# Substitutions in a nanobody modelled against a ParE-like toxin

The starting design is a 126-residue nanobody whose placement on its target cannot be predicted with confidence. That target is a ParE-like toxin domain protein from a bacterial type II toxin-antitoxin system. All structures and binding effects described here, however plausible, are computed and have not been measured.

Target sequence: MVKMMNHNRLQLLPKAEKAIKKLTKKDAALKQRLIEALRQILTDPAEAGEAKTGDLAGIYGYDIYHRGINYEIAYLIDQDDSGHVVVVVVLVGTRENFYEELKRYMKTNQAPFSKP

Starting nanobody: QVQLVESGGGSVQAGGSLRLSCAASGNTDDIKTVGWFRQAPGKEREGVAALIRLLGITYYADSVKGRFTVSLDNAKNTVYLQMNSLKPEDTALYYCAAGRAPDTPGFSREELVDYWGQGTQVTVSA

In silico complex, binder last:
Amino acid sequence: MVKMMNHNRLQLLPKAEKAIKKLTKKDAALKQRLIEALRQILTDPAEAGEAKTGDLAGIYGYDIYHRGINYEIAYLIDQDDSGHVVVVVVLVGTRENFYEELKRYMKTNQAPFSKP
Amino acid sequence: QVQLVESGGGSVQAGGSLRLSCAASGNTDDIKTVGWFRQAPGKEREGVAALIRLLGITYYADSVKGRFTVSLDNAKNTVYLQMNSLKPEDTALYYCAAGRAPDTPGFSREELVDYWGQGTQVTVSA
Repeated sequence: MVKMMNHNRLQLLPKAEKAIKKLTKKDAALKQRLIEALRQILTDPAEAGEAKTGDLAGIYGYDIYHRGINYEIAYLIDQDDSGHVVVVVVLVGTRENFYEELKRYMKTNQAPFSKP
Repeated sequence: QVQLVESGGGSVQAGGSLRLSCAASGNTDDIKTVGWFRQAPGKEREGVAALIRLLGITYYADSVKGRFTVSLDNAKNTVYLQMNSLKPEDTALYYCAAGRAPDTPGFSREELVDYWGQGTQVTVSA
């Protein structure tokens, strides 16, 4: 069964989508690492990444080590109107400035589950 | 700006297979998510399958998991729905859908679909 074992849904927020496009444009191997990471997160979102604490409580992080750089996928676990689990990818990037960008997201806006 | 045209519908006996096609024309550069909805007589339209173009990640309604496969041929700007092990309950008008947002929850609510096809009928007899 192709892709049928994953019941959880995926949402990429605009900043996360833009980061993935930029990071993977010239790096097909990183693209494949990101796809595999997202599939693992979608399989068991609460166990795949590590829950953040403090100001970032509610965010999970999943690390990818690639060519000496640590990339992180930051995500939320939410539910859609039908009660299905939705993994909301908030940001993808490297550890420098990453936490400050997450803090700004938490203060200003969570992307709505649905488009306004 | 974008037109979607479905084909491949028809009648088939239970257990059979069909492949739906959806040809996209116009400026498709901004399309991020593609997928399929269906509507049976007297029922609400429901999402069937979705695919996020950037990552190739697919999602399916529980009722079709293991039987249906959505795919995209970027060279032909064509979205496919391979339907196997068809059941009478799959009888419906099937719509191709496209969205500019890269999320599959957008396809859980049809209001977030930016472009619709006209639909192609699938009838599965017992």

Residues are numbered sequentially along each chain, not by an antibody scheme. Each mutant carries one substitution in the nanobody and is compared with the best design so far, called the incumbent.

## 1. Arg100 to Lys

Changing Arg100 to Lys in CDR3 makes computed binding go up, and the mutant becomes the incumbent. Lysine keeps the positive charge but makes no persistent contact with the target. With the starting pose also uncertain, contacts do not explain the gain.

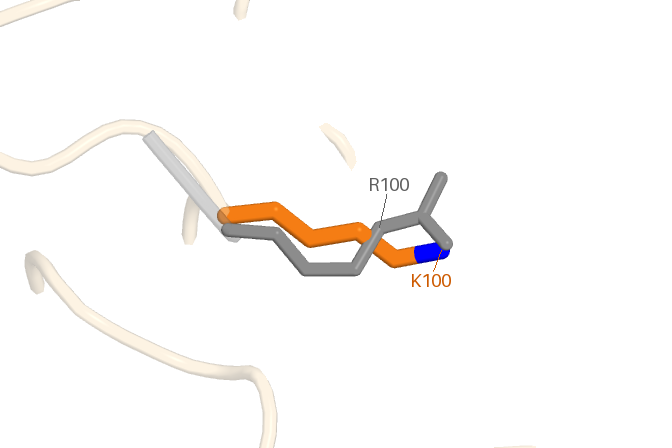
Arg100 to Lys, with no target residue near enough to draw; close-ups show the old side chain in gray, the new in orange and target residues in blue. The close-ups each come from a single predicted structure, whose polar contacts are dashed; the text counts only contacts that most of the models share.

## 2. Asp103 to Asn

With Asp103 changed to Asn in CDR3, the mutant scores below the incumbent. The aspartate rests against target Gln11, in a strand. Asparagine is similar in shape but uncharged, and the mutant's placement is too uncertain to show why it fares worse.

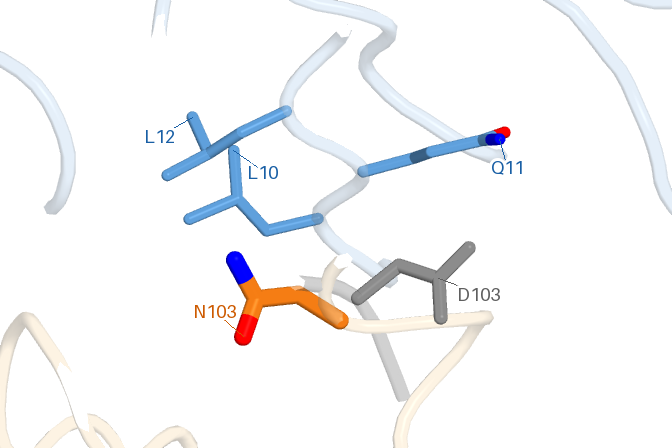
Asp103 to Asn, beside target Leu10, Gln11 and Leu12.

## 3. Leu54 to Val

Shortening Leu54 to Val in CDR2 makes the modelled interaction much weaker. The leucine lies against target helix residues Glu17, Ile20 and Lys21, and a backbone hydrogen bond links it to target Lys31. The mutant has no reliable pose, possibly because valine cannot reach across this surface.

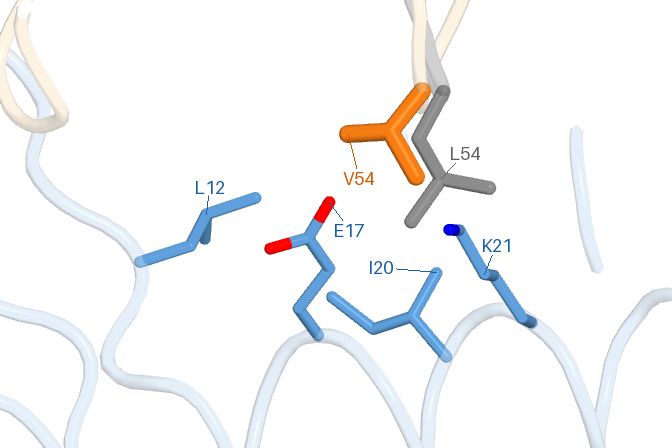
Leu54 to Val, with target Leu12, Glu17, Ile20 and Lys21.

## 4. Tyr59 to Leu

Replacing Tyr59 with Leu in CDR2 sends computed binding sharply down. The tyrosine contacts target His7 and Arg9 and hydrogen-bonds to the arginine. Leucine offers neither a flat ring nor a hydroxyl, which may be why the complex becomes ill defined.

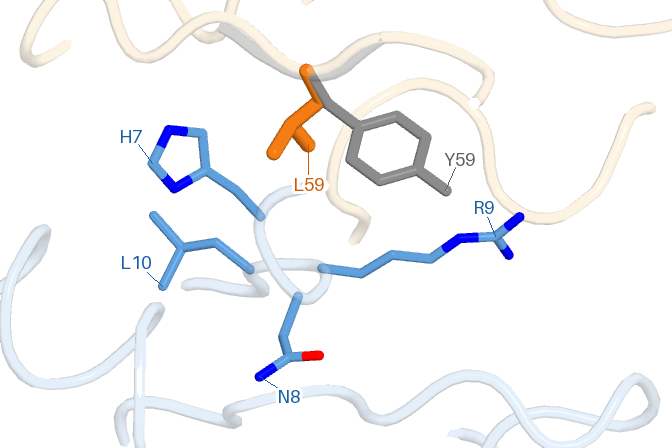
Tyr59 to Leu, overlaid on the earlier pose, with target His7, Asn8, Arg9 and Leu10.

## 5. Thr104 to Ile

The CDR3 substitution Thr104 to Ile is far inferior by the score. Threonine only grazes target Arg9 and Leu10, and the mutant cannot be placed reliably. Such light contacts do not account for so large a loss, though the spot may be sensitive to side-chain shape.

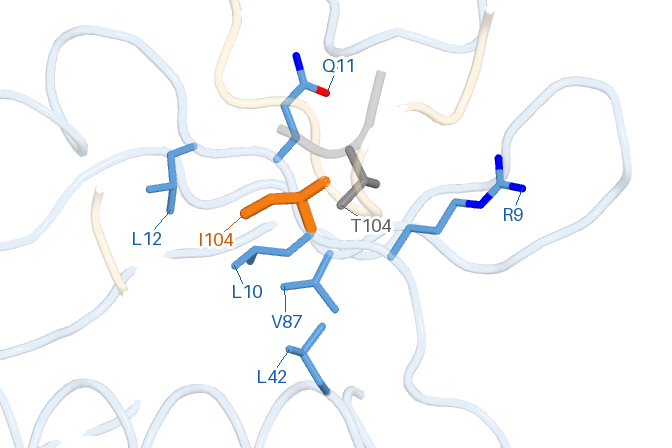
Thr104 to Ile, overlaid on the earlier pose, with target residues including Arg9, Leu10 and Leu42.

## 6. Pro102 to Met

When Pro102 in CDR3 becomes Met, the modelled interaction gets weaker. Proline shares a main-chain hydrogen bond with target Leu12 and sits against that residue and Glu17. Methionine leaves the pose unresolved; its long, nonpolar side chain may fit poorly beside the glutamate.

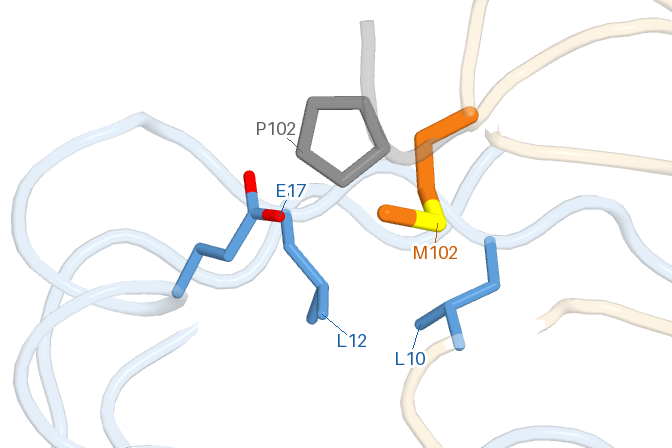
Pro102 to Met, near target Leu10, Leu12 and Glu17.

## 7. Asp103 to Thr

Substituting Asp103 with Thr lowers computed binding. Threonine puts a neutral, branched side chain where aspartate meets target Gln11. No dependable pose emerges, so the effects of charge and shape cannot be separated.

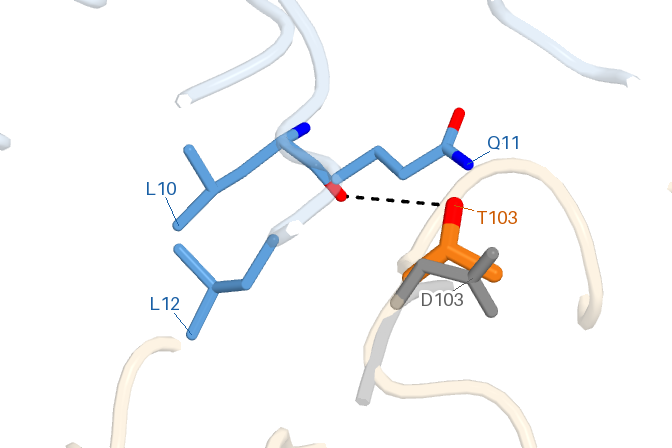
Asp103 to Thr, alongside target Leu10, Gln11 and Leu12.

## 8. Ile52 to Phe

The Ile52 to Phe mutant, altered in CDR2, scores far below the incumbent. Isoleucine makes a hydrophobic contact with target Leu10, whereas the mutant has no settled position. Phenylalanine is also hydrophobic, so the likelier problem is the bulk of its rigid ring.

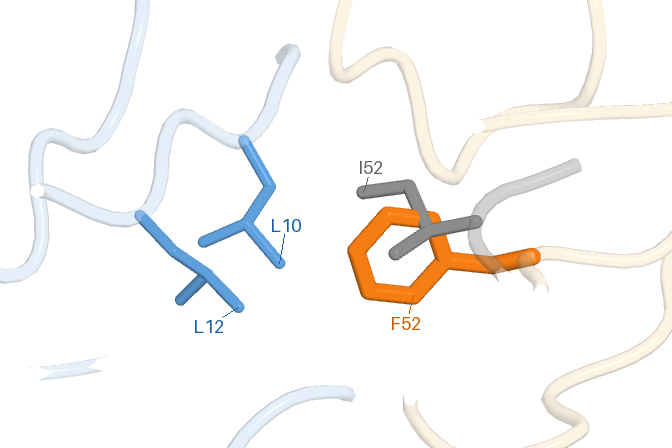
Ile52 to Phe, facing target Leu10 and Leu12.

## 9. Thr104 to Arg

Exchanging Thr104 for Arg greatly weakens the modelled interaction. The threonine's light touch on target Arg9 and Leu10 gives way to an uncertain pose. A long, positive side chain would plausibly be unwelcome beside another arginine and a leucine.

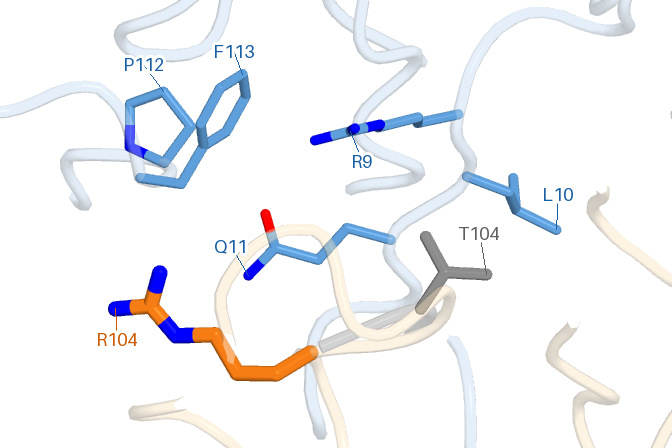
Thr104 to Arg, overlaid on the earlier pose, with target residues including Arg9, Leu10 and Gln11.

## 10. Pro102 to Ser

Pro102 to Ser is superior by the score and joins Lys100 in the incumbent. Serine preserves the main-chain hydrogen bond and packing with target Leu12, and forms a hydrogen bond to target Glu17, which proline only touched. A small donor seems to suit the carboxylate better than proline or methionine does. Nanobody Arg109 also gains a contact with target Asp81, which may contribute.

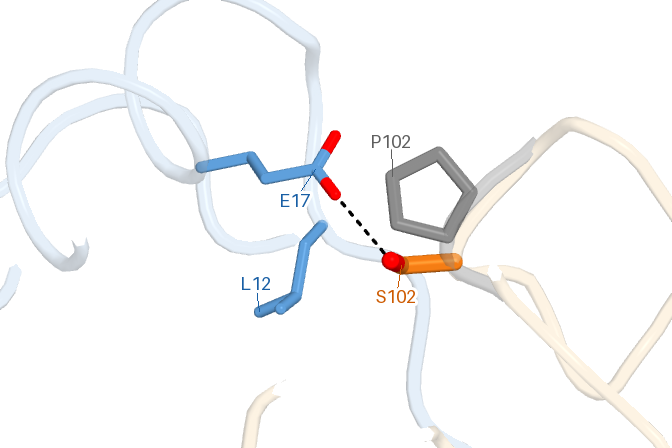
Pro102 to Ser, with target Leu12 and Glu17.

## 11. Pro105 to Ala

Computed binding goes up with Pro105 changed to Ala in CDR3, and the substitution is carried forward. Proline lies against target Val86, while alanine meets Arg9 on another strand segment. Removing the ring may let the loop settle more comfortably along the target.

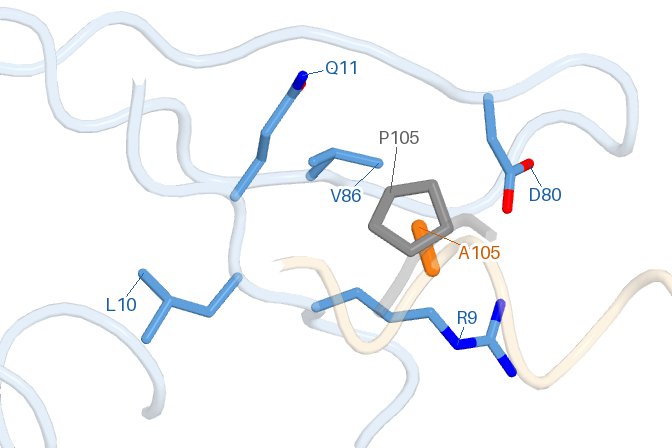
Pro105 to Ala, with target residues including Arg9, Asp80 and Val86.

## 12. Asp103 to Ile

Changing Asp103 to Ile gives a mutant that scores below the incumbent. Both side chains contact target Gln11, so no lost partner explains the drop. A hydrocarbon may simply be a poorer neighbour for the polar glutamine.

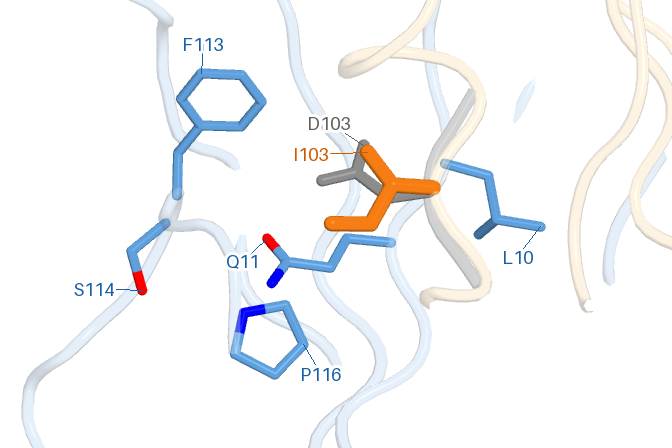
Asp103 to Ile, with target residues including Gln11, Phe113 and Ser114.

## 13. Leu55 to Asn

With Leu55 in CDR2 replaced by Asn, computed binding falls steeply. The leucine nestles against Ile35 in a target helix, and the mutant cannot be positioned with confidence. An amide probably pays for shedding its water here and gains little in return.

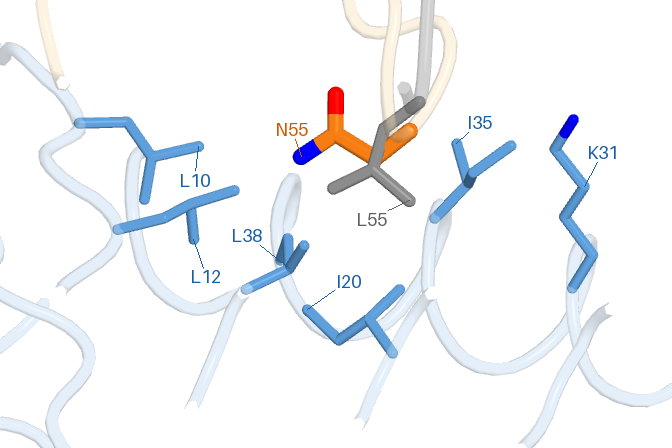
Leu55 to Asn, with target residues including Leu12, Ile20, Ile35 and Leu38.

## 14. Leu55 to Gln

Leu55 to Gln is far inferior to the incumbent by the score. The hydrophobic contact with target Ile35 again gives way to an undefined pose. Since the longer amide fares badly too, polarity is a likelier cause than insufficient reach.

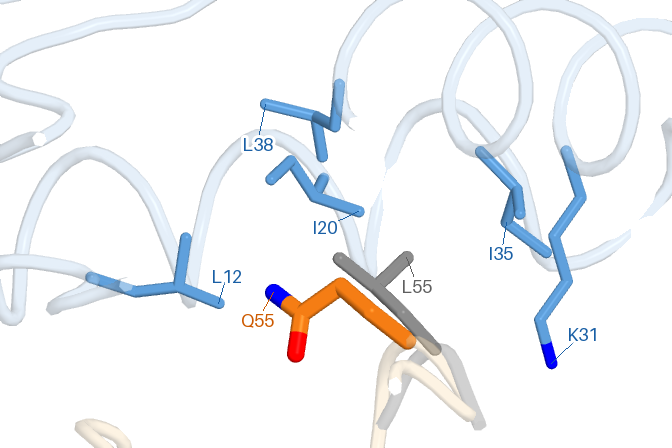
Leu55 to Gln, overlaid on the earlier pose, with target residues including Ile20, Lys31 and Ile35.

## 15. Asp103 to His

The modelled interaction gets weaker when Asp103 becomes His. Histidine keeps the contact with target Gln11, leaving the decline unexplained. Its polar ring suggests that polarity alone is not enough and that size or shape also matters.

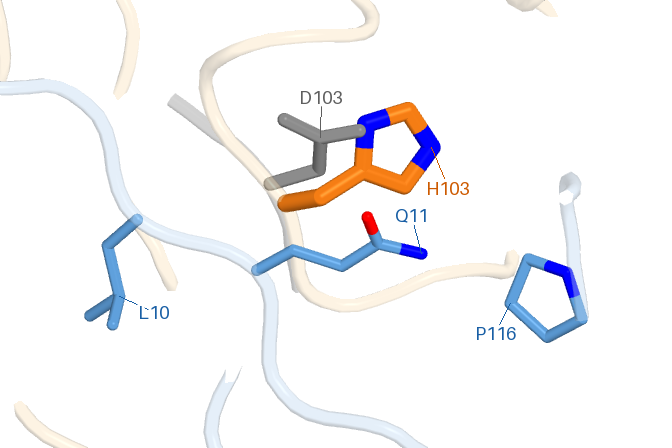
Asp103 to His, near target Leu10, Gln11 and Pro116.

## 16. Thr104 to Leu

The Thr104 to Leu mutant scores above the incumbent and replaces it. By this stage, threonine has both a main-chain and a side-chain hydrogen bond to the backbone of target Leu10. Leucine keeps the main-chain bond and trades the other for hydrophobic packing with Leu10, apparently a worthwhile exchange. The contrast with isoleucine may reflect their different branching, but isoleucine was tested before Ser102 and Ala105 were present.

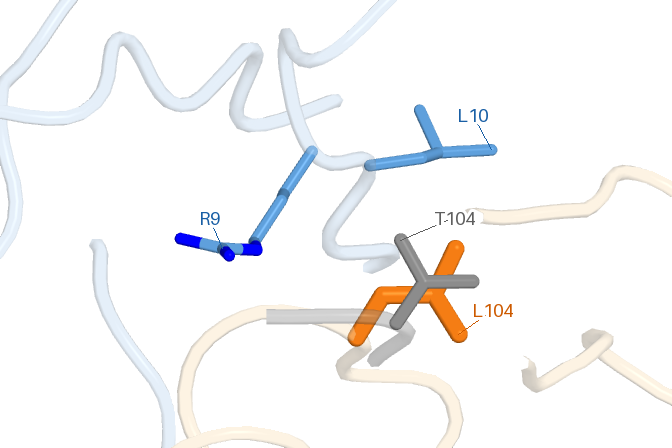
Thr104 to Leu, beside target Arg9 and Leu10.

## 17. Asp103 to Asn

Asp103 to Asn, repeated on the updated incumbent, leaves computed binding about level and is not retained. Asparagine maintains the contact with target Gln11, and nanobody Leu55 picks up one with target Ile20. The negative charge appears dispensable here, and the earlier loss from this substitution seems to depend on the surrounding sequence.

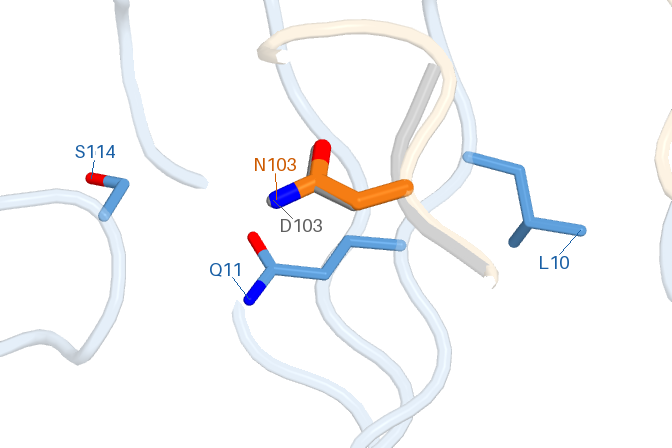
Asp103 to Asn, with target Leu10, Gln11 and Ser114.

## 18. Arg53 to Lys

Swapping Arg53 for Lys in CDR2 gives a score about even with the incumbent, which stays. Neither side chain engages the target consistently, so there is little for this charge-preserving change to disturb.

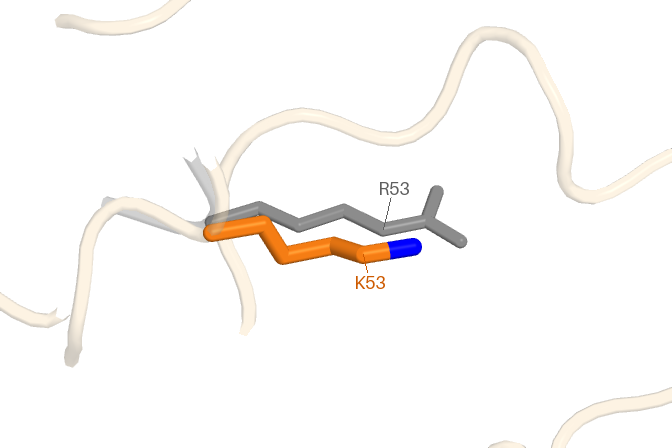
Arg53 to Lys, with no target residue within drawing range.

## The final design

The best design is mutant 16, which combines Arg100 to Lys, Pro102 to Ser, Thr104 to Leu and Pro105 to Ala. It scores far above the starting nanobody, and its interface is predicted with confidence.

Final nanobody: QVQLVESGGGSVQAGGSLRLSCAASGNTDDIKTVGWFRQAPGKEREGVAALIRLLGITYYADSVKGRFTVSLDNAKNTVYLQMNSLKPEDTALYYCAAGKASDLAGFSREELVDYWGQGTQVTVSA

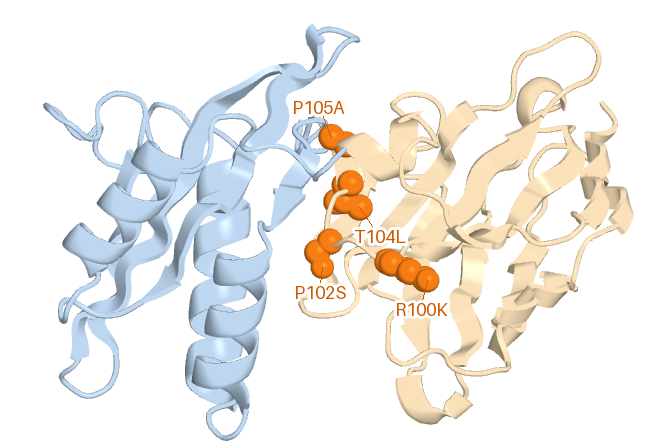
The final complex, with the target in pale blue, the nanobody in pale orange and side chains that differ from the start as orange spheres.

## What this target wants from a binder

The predictions favor a CDR3 that pairs its backbone with the target strand, Ser102 bonding to Leu12 and Leu104 to Leu10. Along this loop they favor a small hydrogen-bond donor at 102 for target Glu17, leucine at 104, and alanine at 105 against target Arg9 and Val86. Aspartate suits 103, beside target Gln11, with asparagine comparable only in the final background. Lysine is preferred at 100 for reasons the contacts do not reveal.

In CDR2, the predictions favor aliphatic side chains of the right size: Ile52 on target Leu10, Leu54 on target Ile20 and Lys21, and Leu55 on target Leu12 and Ile35. Tyr59 supplies packing and a hydrogen bond to target Arg9. Other modelled contacts go untested by substitution: nanobody Lys32 forms a salt bridge with target Glu17, Ile57 meets target Leu10 and Leu38, Ser108 hydrogen-bonds to target Arg9, and framework Lys65 touches target His7.

The largest predicted penalties argue against an aromatic ring at nanobody position 52, a shorter side chain at 54, amides at 55, leucine at 59, and arginine or isoleucine at 104, at least in the backgrounds tested. Methionine at 102 and threonine, isoleucine or histidine at 103 are also disfavored, though less severely.